# Designing an antibody Fv against an MbtK/IucB-like protein

The target is the acyltransferase MbtK/IucB-like conserved domain-containing protein from Flammeovirga sp. SJP92, shown here in a sequence that may be only one of its domains.

Target sequence: MVEFYYAPKDRVGQHYDAKIGDYGFHILAGPKEMVISQFTTHIFVYLLTFLFQQEEVERVVVEPDVNNEKIHVLNKRAGFIYDKKIEFEEKTAFLAFNNRSSFQKALDNIQLP

Starting antibody Fv, VH and VL: VH: QVQLVQSGGGVVQPGRSLKLSCLASGYTLNGYSLNWVKQRPGRGLEWIGRILFTFGFDHYNQDFKDRFTISRDKSKNTLYLQMNSLRPEDTAVYYCARVLRRRFADWGQGTLVTVSS VL: DIQMTQSPSTLSASVGDRVTITCKASENVENYLSWYQQKPGKAPKLLIYGASSLQTGVPSRFSGSGSGTDFTLTISSLQPDDFATYYCGQMYSIVFTFGQGTKVEVK

Co-folded model of the target and the binder:
């Protein structure tokens, strides 16, 4: 299950200088779904492809829990560049960003023979 | 090419409501924001707010958010501005405009609203 | 909100003159600054975006420069069609704001 959000109106926008082109997503997975695989990589690719087709999307932001080791691998594979830690009342998260340039470089690497 | 054709203006008494329309024609309005801009007679431009057409996220100039509501109907490719509790200072030409990559790329022809006793 | 201040408010000029209009932002808007032309009874028309990029179909006598807080629109040789009101507008923040306008009129 995927939820898209507009970062300037989301709580994440209170933790950085959110720009008008900043959009985010959450992947809401059960205990068994988050596996590092070609399949989960392709899910990230599809989500980012959809977002970057929208002319108003300039940058994609995610704020994964620092303890979610598997999601960080998937995010980095999809081209997210990690910036800093941010503190919510219930968790510590990384703040990470992707753009069309970073995403394209990531796609080139995924398509290696 | 995208064209923006506006309608729904007129003369209305203070305290009344009015709903403006902006019909987009051409291709489907995906990935754009559609905006409303106010211009009082002899005055400059004032941004009211916008709606991101694909997702429906909206955002307003604080001065307007209590009385004005922006909506869209994707099936009709139409943007709306609902204006409530109208005041004489709301007398203006209202433009719809498409924002593409951080600029007002396309503008409607404008709709005159006159709020008078 | 980011305030945009244009100078001058009104400018008298003759055909052939070099016209310079300035726009100052109250905060850094990077290059997210556009210039618009408006004639009476007409909708605004985009001239310059990204501070210095010329919109398709706009004559090359129009140019824009600047970044951050200080921006300039230049018309290198004013033509009869250029008598109009000019606005700058920023889209750095999620609240879009415009300058108050500069009317360029016949001297």
């Amino acid at each position: 299950m995927v939820e898209f959000y507009y970062a300037p109106k989301d709580r994440v926008g209170q933790h950085y200088d959110a720009k008008i082109g900043d959009y985010g997503f959450h992947i809401l997975a059960g205990p068994k779904e988050m596996v590092i695989s070609q399949f989960t990589t392709h899910i990230f690719v599809y989500l980012l492809t959809f977002l970057f087709q929208q002319e108003e999307v300039e940058r994609v932001v995610v704020e994964p829990d620092v303890n979610n080791e598997k999601i960080h691998v998937l995010n980095k594979r999809a081209g997210f560049i990690y910036d800093k830690k941010i503190e919510f009342e219930e968790k510590t998260a990384f703040l990470a960003f992707n753009n069309r340039s970073s995403f394209q470089k990531a796609l080139d690497n995924i398509q290696l023979p | 090419q995208v064209q923006l054709v506006q309608s729904g203006g007129g003369v209305v008494q203070p305290g009344r409501s009015l709903k403006l329309s902006c019909l987009a024609s051409g291709y489907t309005l995906n990935g754009y924001s559609l905006n409303w801009v106010k211009q009082r007679p002899g005055r400059g431009l004032e941004w009211i707010g916008r709606i991101l057409f694909t997702f429906g996220f909206d955002h307003y100039n604080q001065d307007f958010k209590d009385r004005f509501t922006i909506s869209r109907d994707k099936s009709k490719n139409t943007l709306y501005l609902q204006m409530n509790s109208l005041r004489p200072e709301d007398t203006a030409v209202y433009y719809c405009a498409r924002v593409l990559r951080r600029r007002f790329a396309d503008w409607g022809q404008g709709t005159l609203v006159t709020v008078s006793s | 909100d980011i305030q945009m201040t244009q100078s001058p408010s009104t400018l008298s000029a003759s055909v052939g003159d070099r016209v310079t209009i300035t726009c100052k932002a109250s905060e850094n808007v990077e290059n997210y600054l556009s210039w618009y032309q408006q004639k009476p009874g007409k909708a605004p028309k985009l001239l310059i975006y990204g501070a210095s990029s010329l919109q398709t179909g706009v004559p090359s006598r129009f140019s824009g420069s600047g970044s951050g807080t200080d921006f300039t629109l230049t018309i290198s040789s004013l033509q009869p069609d250029d008598f109009a009101t000019y606005y700058c507008g920023q889209m750095y923040s999620i609240v879009f704001t415009f300058g108050q306008g500069t009317k360029v009129e016949v001297k």

Every structure and every outcome below is a structure prediction model's reading of the interface, computed and not measured in a laboratory.

## CDR-H2 and CDR-L3

The first mutant has leucine in place of Phe57 and tyrosine in place of Asp58 in VH, and tyrosine in place of Phe96 in VL (residues are numbered sequentially along each chain). Its predicted affinity is far lower than that of the starting design, which stays the working design. There, VH Phe57 packs against target Tyr5, Tyr6 and Tyr23, VH Asp58 forms a salt bridge and a backbone hydrogen bond with target Lys9, and VL Phe96 packs on target Ile20. The mutant is not placed confidently enough for its contacts to be read. Leucine lacks the aromatic ring that Phe57 offers three tyrosines, which may contribute, but the three changes cannot be separated.

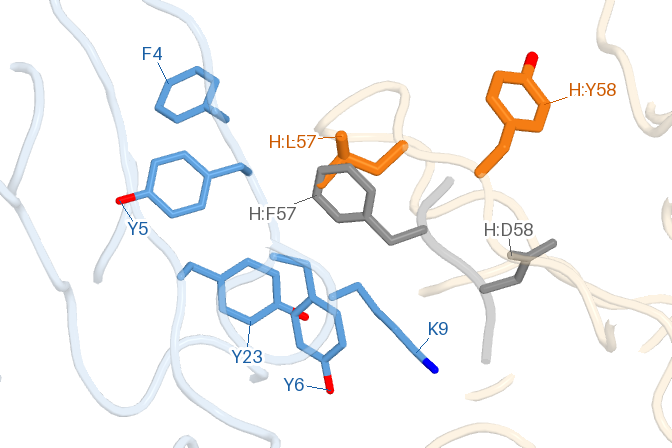
Leucine in place of VH Phe57 and tyrosine in place of VH Asp58, with old side chains gray, new ones orange and target Phe4, Tyr5, Tyr6, Lys9 and Tyr23 blue. Each close-up shows one of several predicted models, with close polar atoms joined by dashes; some don't hold up in repeat predictions, and the text doesn't count them.

Glutamate in place of Tyr92 and leucine in place of Ile94, both in VL, leave the predicted hold on the target tighter, and this mutant becomes the working design. Tyr92 makes a hydrogen bond to target Lys19; Glu92 makes a salt bridge with it. Leu94 keeps the packing of Ile94 on target Pro8 and Ile20. The new charge pairing with lysine probably helps, though the two changes are not tested apart.

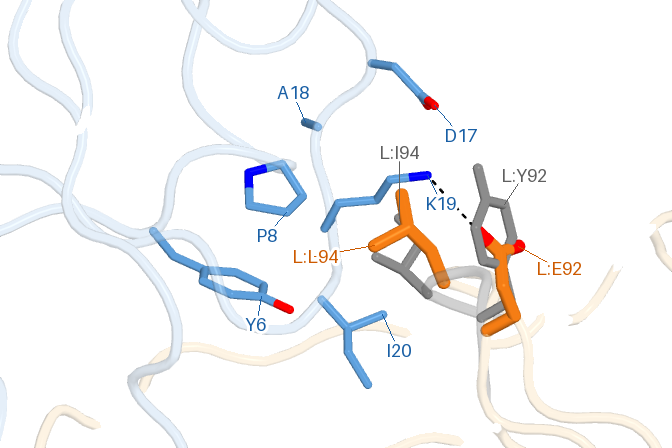
Glutamate in place of VL Tyr92 and leucine in place of VL Ile94, near target Tyr6, Pro8, Asp17, Ala18, Lys19 and Ile20.

## CDR-H3 beside the acidic loop

The next mutant pairs tyrosine in place of VH Arg101 with isoleucine in place of VL Phe96, and predicted binding worsens greatly, so the working design stands. VH Arg101 forms a salt bridge with target Glu55, whereas Tyr101 hardly meets that residue. VL Ile96 loses the steady contact with target Ile20. A backbone hydrogen bond between VH Asn30 and target Glu55 also disappears. Tyrosine has no positive charge to offer the glutamate, a likely part of the loss.

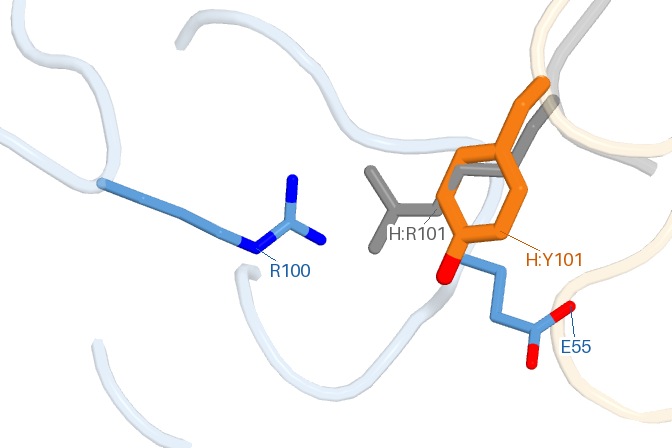
Tyrosine in place of VH Arg101, near target Glu55 and Arg100.

With lysine in place of both Arg50 and Arg102 in VH, the mutant has a much lower predicted affinity than the working design, which is kept. Lys50 retains the hydrogen bond to target Tyr6 and adds a salt bridge with target Glu56. Lys102, however, only packs on target Glu58, where Arg102 has a salt bridge with Glu58 and packing on target Ile20. The deficit therefore shows more clearly at position 102, although both changes are present.

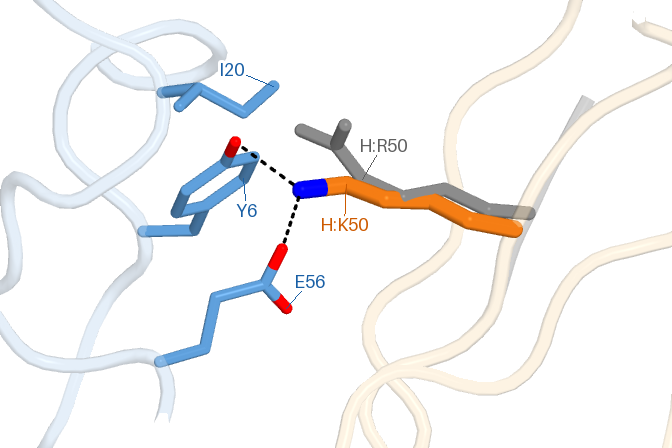
Lysine in place of VH Arg50, near target Tyr6, Ile20 and Glu56.

## The centre of CDR-H2

Asparagine in place of Leu52 and tyrosine in place of Phe55, both in VH, leave the predicted hold much looser, and the working design is unchanged. Leu52 packs on target Tyr6, Tyr23 and Glu56; Asn52 instead makes hydrogen bonds to Tyr23 and Glu56. Phe55 packs on target Phe4, Phe50 and Gln54, while Tyr55 touches only Tyr23. VH Arg101 also loses its salt bridge with target Glu55. Polar groups probably suit this greasy patch less well, even when they find hydrogen bonds.

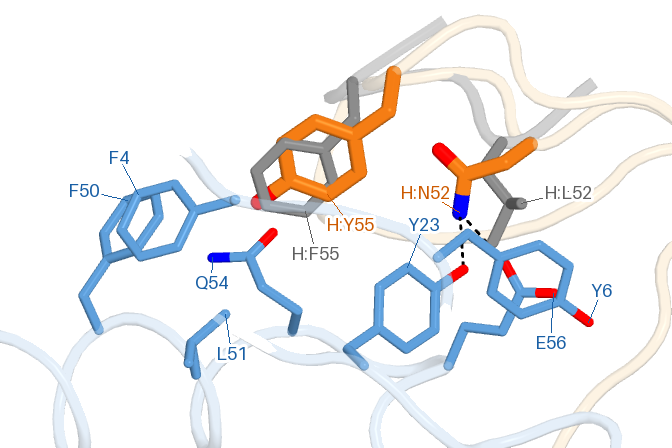
Asparagine in place of VH Leu52 and tyrosine in place of VH Phe55, near target Phe4, Tyr6, Tyr23, Phe50, Leu51, Gln54 and Glu56.

The following mutant, again in VH, has valine in place of Leu52, glutamine in place of Phe55 and tryptophan in place of Arg101. Predicted binding worsens greatly, and the working design is retained. No contacts can be read with confidence from the mutant. It gives up the same Leu52 and Phe55 packing, together with the positive charge facing target Glu55. Polar glutamine is a poor match for target Phe4 and Phe50, but the blame may be shared.

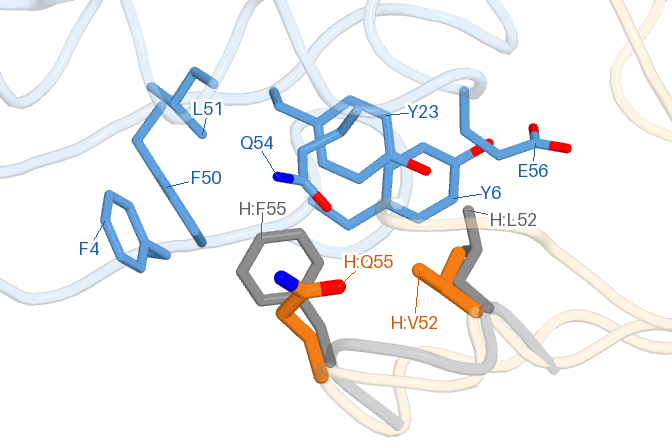
Valine in place of VH Leu52 and glutamine in place of VH Phe55, near target Phe4, Tyr6, Tyr23, Phe50, Leu51, Gln54 and Glu56.

## CDR-H3 and CDR-H1

Asparagine in place of both Val99 and Arg102 in VH gives a mutant of far lower predicted affinity, and the working design carries on. Position 99 makes only marginal contact with target Glu56 before and after. Asn102 has no lasting contact, so the salt bridge with target Glu58 and the packing on target Ile20 are gone. VH Arg101 also shifts from a salt bridge with target Glu55 to packing on Glu58. Losing the charge of Arg102 is the plainest candidate cause.

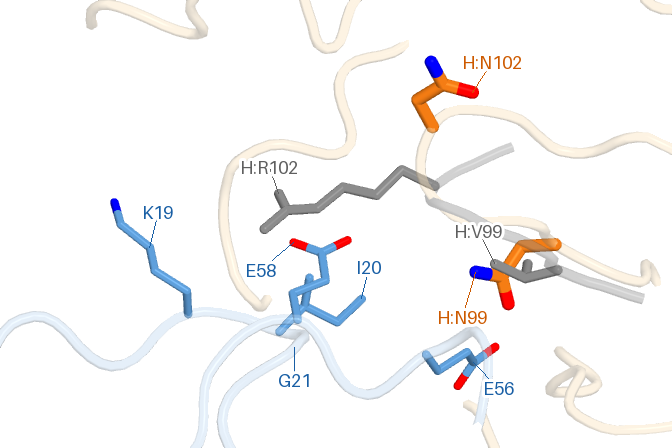
Asparagine in place of VH Val99 and of VH Arg102, near target Lys19, Ile20, Gly21, Glu56 and Glu58.

Aspartate in place of Tyr32 and tyrosine in place of Asp58, both in VH, leave the predicted hold about as it was; the working design is not replaced. Residue 32 touches target Glu56 only marginally in either form. Tyr58 loses the salt bridge with target Lys9 but keeps the backbone hydrogen bond to it. New packing by VH Phe55 on target Leu51 and by VH His59 on target Tyr6 may offset the lost charge pair.

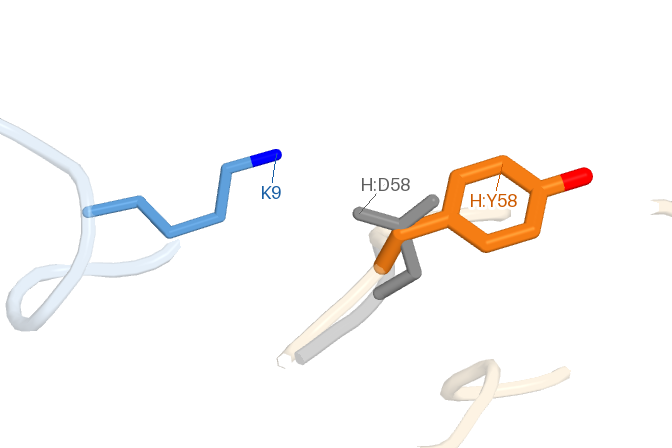
Tyrosine in place of VH Asp58, near target Lys9.

## CDR-H2 between strand and helix

Another mutant combines tyrosine in place of VH Phe55 with leucine in place of VL Glu92. Its predicted binding is far worse, and the working design persists. Phe55 packs on target Phe4, Phe50 and Gln54, and VL Glu92 holds target Lys19 through a salt bridge; the mutant's own contacts are too uncertain to describe. Leucine cannot pair with the lysine's charge, which may explain part of the result.

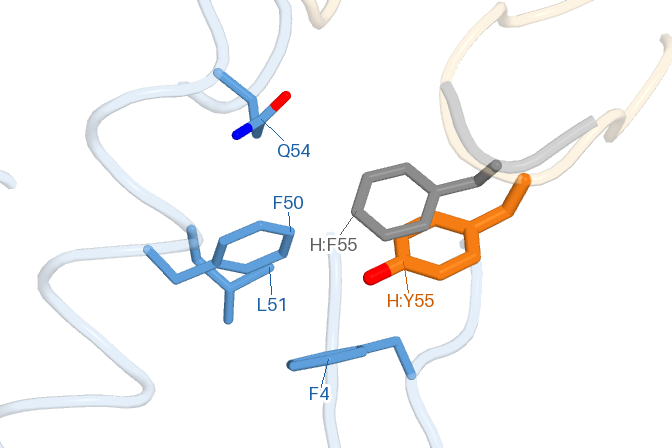
Tyrosine in place of VH Phe55, near target Phe4, Phe50, Leu51 and Gln54.

The mutant with leucine in place of Phe55 and tyrosine in place of His59, both in VH, has a higher predicted affinity and becomes the working design. Leu55 keeps only the packing on target Phe50. Tyr59, by contrast, packs on target Tyr6 and Lys9, where His59 makes only slight contact with Lys9. VH Phe57 also gains target Phe4. The larger aromatic ring at position 59 probably adds useful surface, but the gain belongs to the pair.

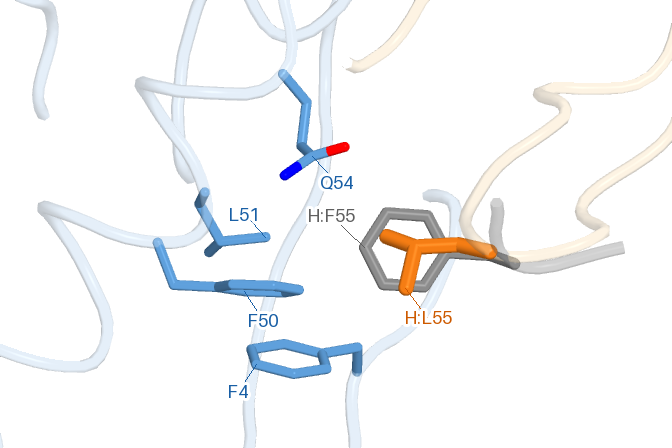
Leucine in place of VH Phe55, near target Phe4, Phe50, Leu51 and Gln54.

Tyrosine in place of Phe57 and phenylalanine in place of Tyr59, in VH, leave the predicted hold much looser than that of the working design, which remains. Tyr57 gains a hydrogen bond to the backbone of target Phe4 but no longer packs on target Tyr23. Phe59 keeps target Lys9 and loses Tyr6. The added hydroxyl at position 57 may fit poorly among the target's aromatic side chains.

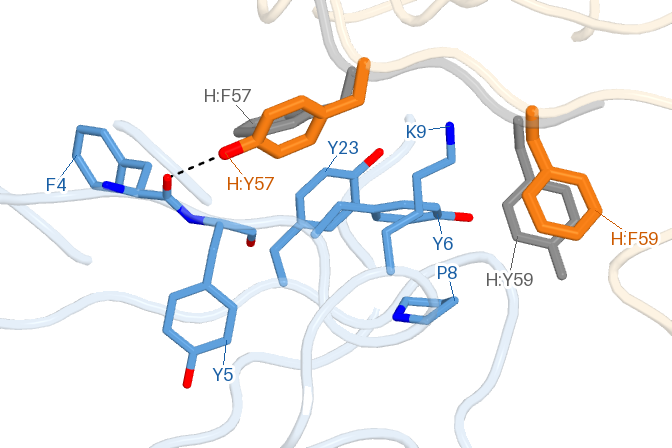
Tyrosine in place of VH Phe57 and phenylalanine in place of VH Tyr59, near target Phe4, Tyr5, Tyr6, Pro8, Lys9 and Tyr23.

## CDR-H1, CDR-H3 and CDR-L3

Serine in place of VH Thr28, lysine in place of VH Arg101 and alanine in place of VL Met91 come together in one mutant. Predicted binding improves, and it becomes the working design. Residue 28 has no steady contact in either form, and VL Met91 gives up only a faint touch on target Ile20. Lys101 trades the salt bridge with target Glu55 for a backbone hydrogen bond to it. Meanwhile VH Tyr32, Ser33 and Thr54 gain packing on target Glu55, Glu56 and Gln54 respectively. These contacts do not show which change matters.

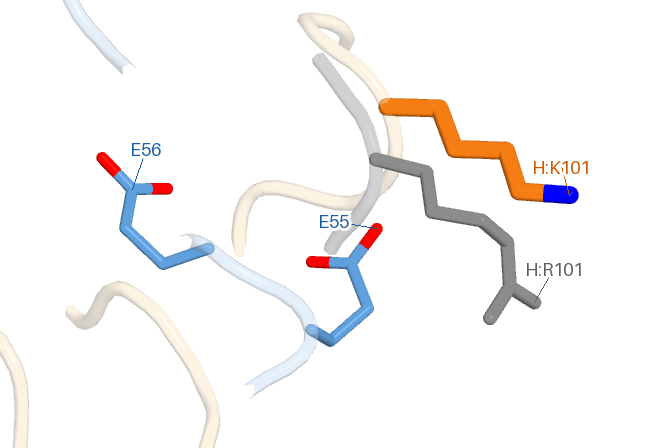
Lysine in place of VH Arg101, near target Glu55 and Glu56.

## CDR-H1 and CDR-H2

Three VH changes follow: alanine in place of Gly31, phenylalanine in place of Leu52 and leucine in place of Phe57. The mutant's predicted affinity is far lower, so the working design stays. Ala31 keeps one of two backbone hydrogen bonds, with target Glu55 but not Glu56. Phe52 actually touches more of the target, adding Gln54 and Val57. Leu57 loses target Phe4, and VH Lys101 loses its hydrogen bond to Glu55. Greater bulk at position 52 evidently does not rescue the combination.

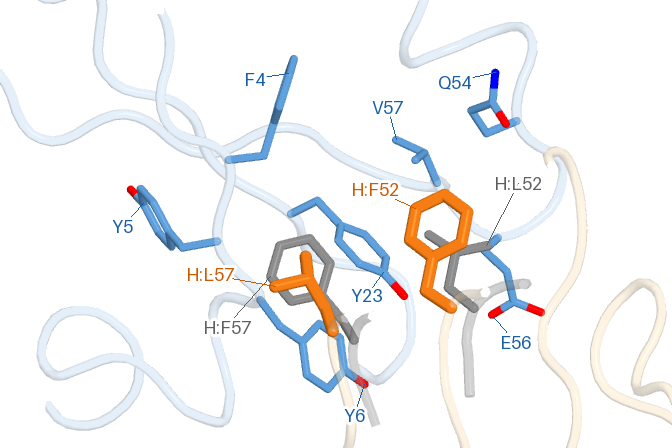
Phenylalanine in place of VH Leu52 and leucine in place of VH Phe57, near target Phe4, Tyr5, Tyr6, Tyr23, Gln54, Glu56 and Val57.

Leucine in place of Phe57 and isoleucine in place of Tyr59, both in VH, leave the predicted hold much looser, and the working design is kept. Leu57 still packs on target Tyr5 and Tyr23 but loses Phe4 and Tyr6; Ile59 keeps Tyr6 but loses Lys9. A new salt bridge between VH Arg50 and target Glu56 does not compensate. Replacing two aromatic rings with smaller aliphatic groups probably costs contact area.

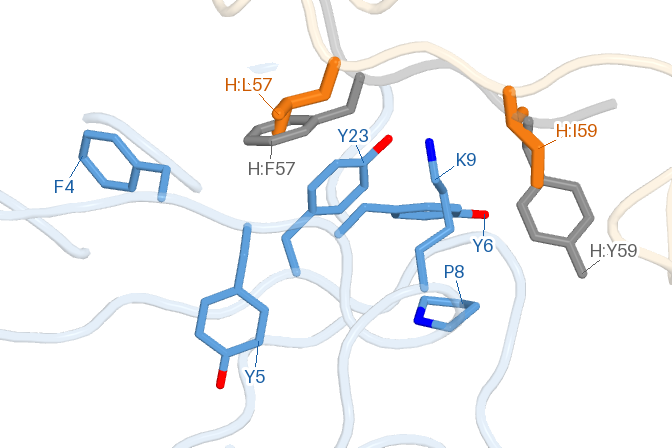
Leucine in place of VH Phe57 and isoleucine in place of VH Tyr59, near target Phe4, Tyr5, Tyr6, Pro8, Lys9 and Tyr23.

## The heavy-chain loops around Glu55 and Glu56

In the next mutant VH has isoleucine in place of Leu34, phenylalanine in place of Leu55 and arginine in place of Lys101. Predicted binding worsens, and the working design holds its place. Residue 34 has no steady contact before or after. Phe55 packs on target Phe4, Phe50 and Leu51, more than Leu55 does, and Arg101 regains the salt bridge with target Glu55. Arg101 also sits close to target Arg100, and that like charge may offset the gains.

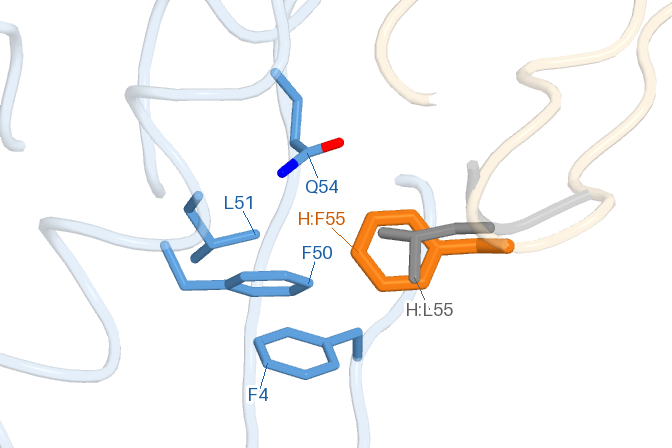
Phenylalanine in place of VH Leu55, near target Phe4, Phe50, Leu51 and Gln54.

A mutant with lysine in place of Ser33 and glycine in place of Arg50, in VH, has a lower predicted affinity; the working design is unchanged. Lys33 still packs on target Glu56. Gly50 has no side chain with which to replace the hydrogen bond to target Tyr6 or the packing on target Ile20, a likely source of the loss. VH Lys101 also loses its backbone hydrogen bond to target Glu55.

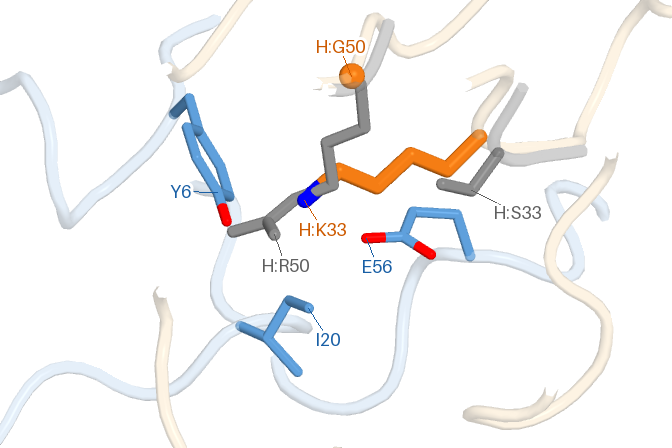
Lysine in place of VH Ser33 and glycine in place of VH Arg50, near target Tyr6, Ile20 and Glu56.

Threonine in place of Gly31 and arginine in place of Lys101, both in VH, leave the predicted hold much looser, and the working design stands. Thr31 keeps the backbone hydrogen bond with target Glu55 but not the one with Glu56. Arg101 restores a salt bridge with Glu55, while VH Tyr32 no longer packs there. The added bulk of threonine may disturb this close backbone contact.

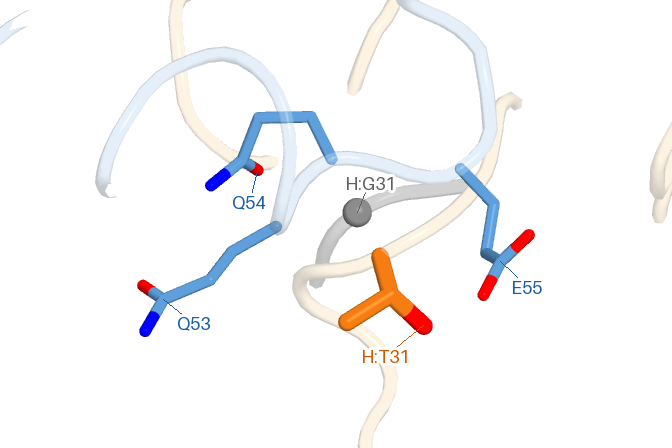
Threonine in place of VH Gly31, near target Gln53, Gln54 and Glu55.

The best design overall is therefore the mutant that introduced Ser28 and Lys101 in VH and Ala91 in VL, on top of the earlier Leu55 and Tyr59 in VH and Glu92 and Leu94 in VL. Its predicted affinity is far higher than that of the starting design.

Final design, VH and VL: VH: QVQLVQSGGGVVQPGRSLKLSCLASGYSLNGYSLNWVKQRPGRGLEWIGRILFTLGFDYYNQDFKDRFTISRDKSKNTLYLQMNSLRPEDTAVYYCARVLKRRFADWGQGTLVTVSS VL: DIQMTQSPSTLSASVGDRVTITCKASENVENYLSWYQQKPGKAPKLLIYGASSLQTGVPSRFSGSGSGTDFTLTISSLQPDDFATYYCGQAESLVFTFGQGTKVEVK

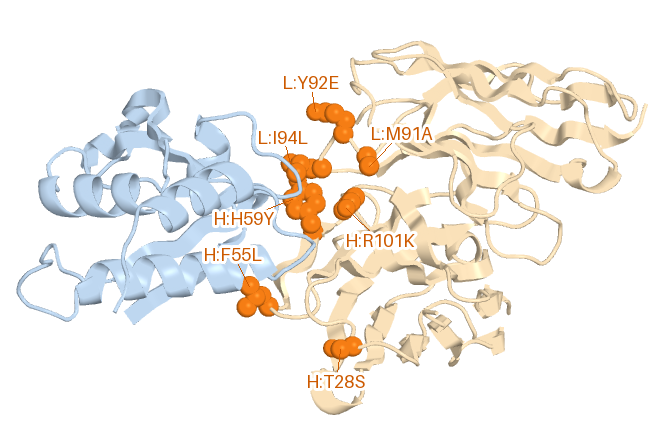
The whole final complex, with the target pale blue, the binder pale orange and the side chains that differ from the start as orange spheres.

## What this target wants from a binder

The predictions favor an aromatic, hydrophobic centre in CDR-H2. VH Phe57 sits among target Phe4, Tyr5, Tyr6 and Tyr23, and every mutant with leucine or tyrosine there fares far worse, always alongside other changes. Leu52 is likewise best left alone: asparagine, valine and phenylalanine all appear in much weaker mutants. At position 55 leucine is favored, tyrosine and glutamine are best avoided, and a return to phenylalanine comes with a loss. Tyrosine at position 59 accompanies a gain, while phenylalanine and isoleucine accompany large losses.

Around this centre, charge matters. VH Arg102 is favored opposite target Glu58, since neither lysine nor asparagine keeps its salt bridge. VH Arg50 is worth keeping for target Tyr6 and Ile20. In VL, an acid at position 92 suits target Lys19, with leucine at 94 and phenylalanine at 96 packing beside it. VH Asp58 pairs with target Lys9, yet tyrosine is tolerated there in one combination.

At VH 101 lysine is favored over arginine, tyrosine and tryptophan, though a salt bridge alone does not predict the ranking. Gly31 is best kept small, where it meets target Glu55 and Glu56 through its backbone. Because no change was tested alone, each of these preferences remains provisional.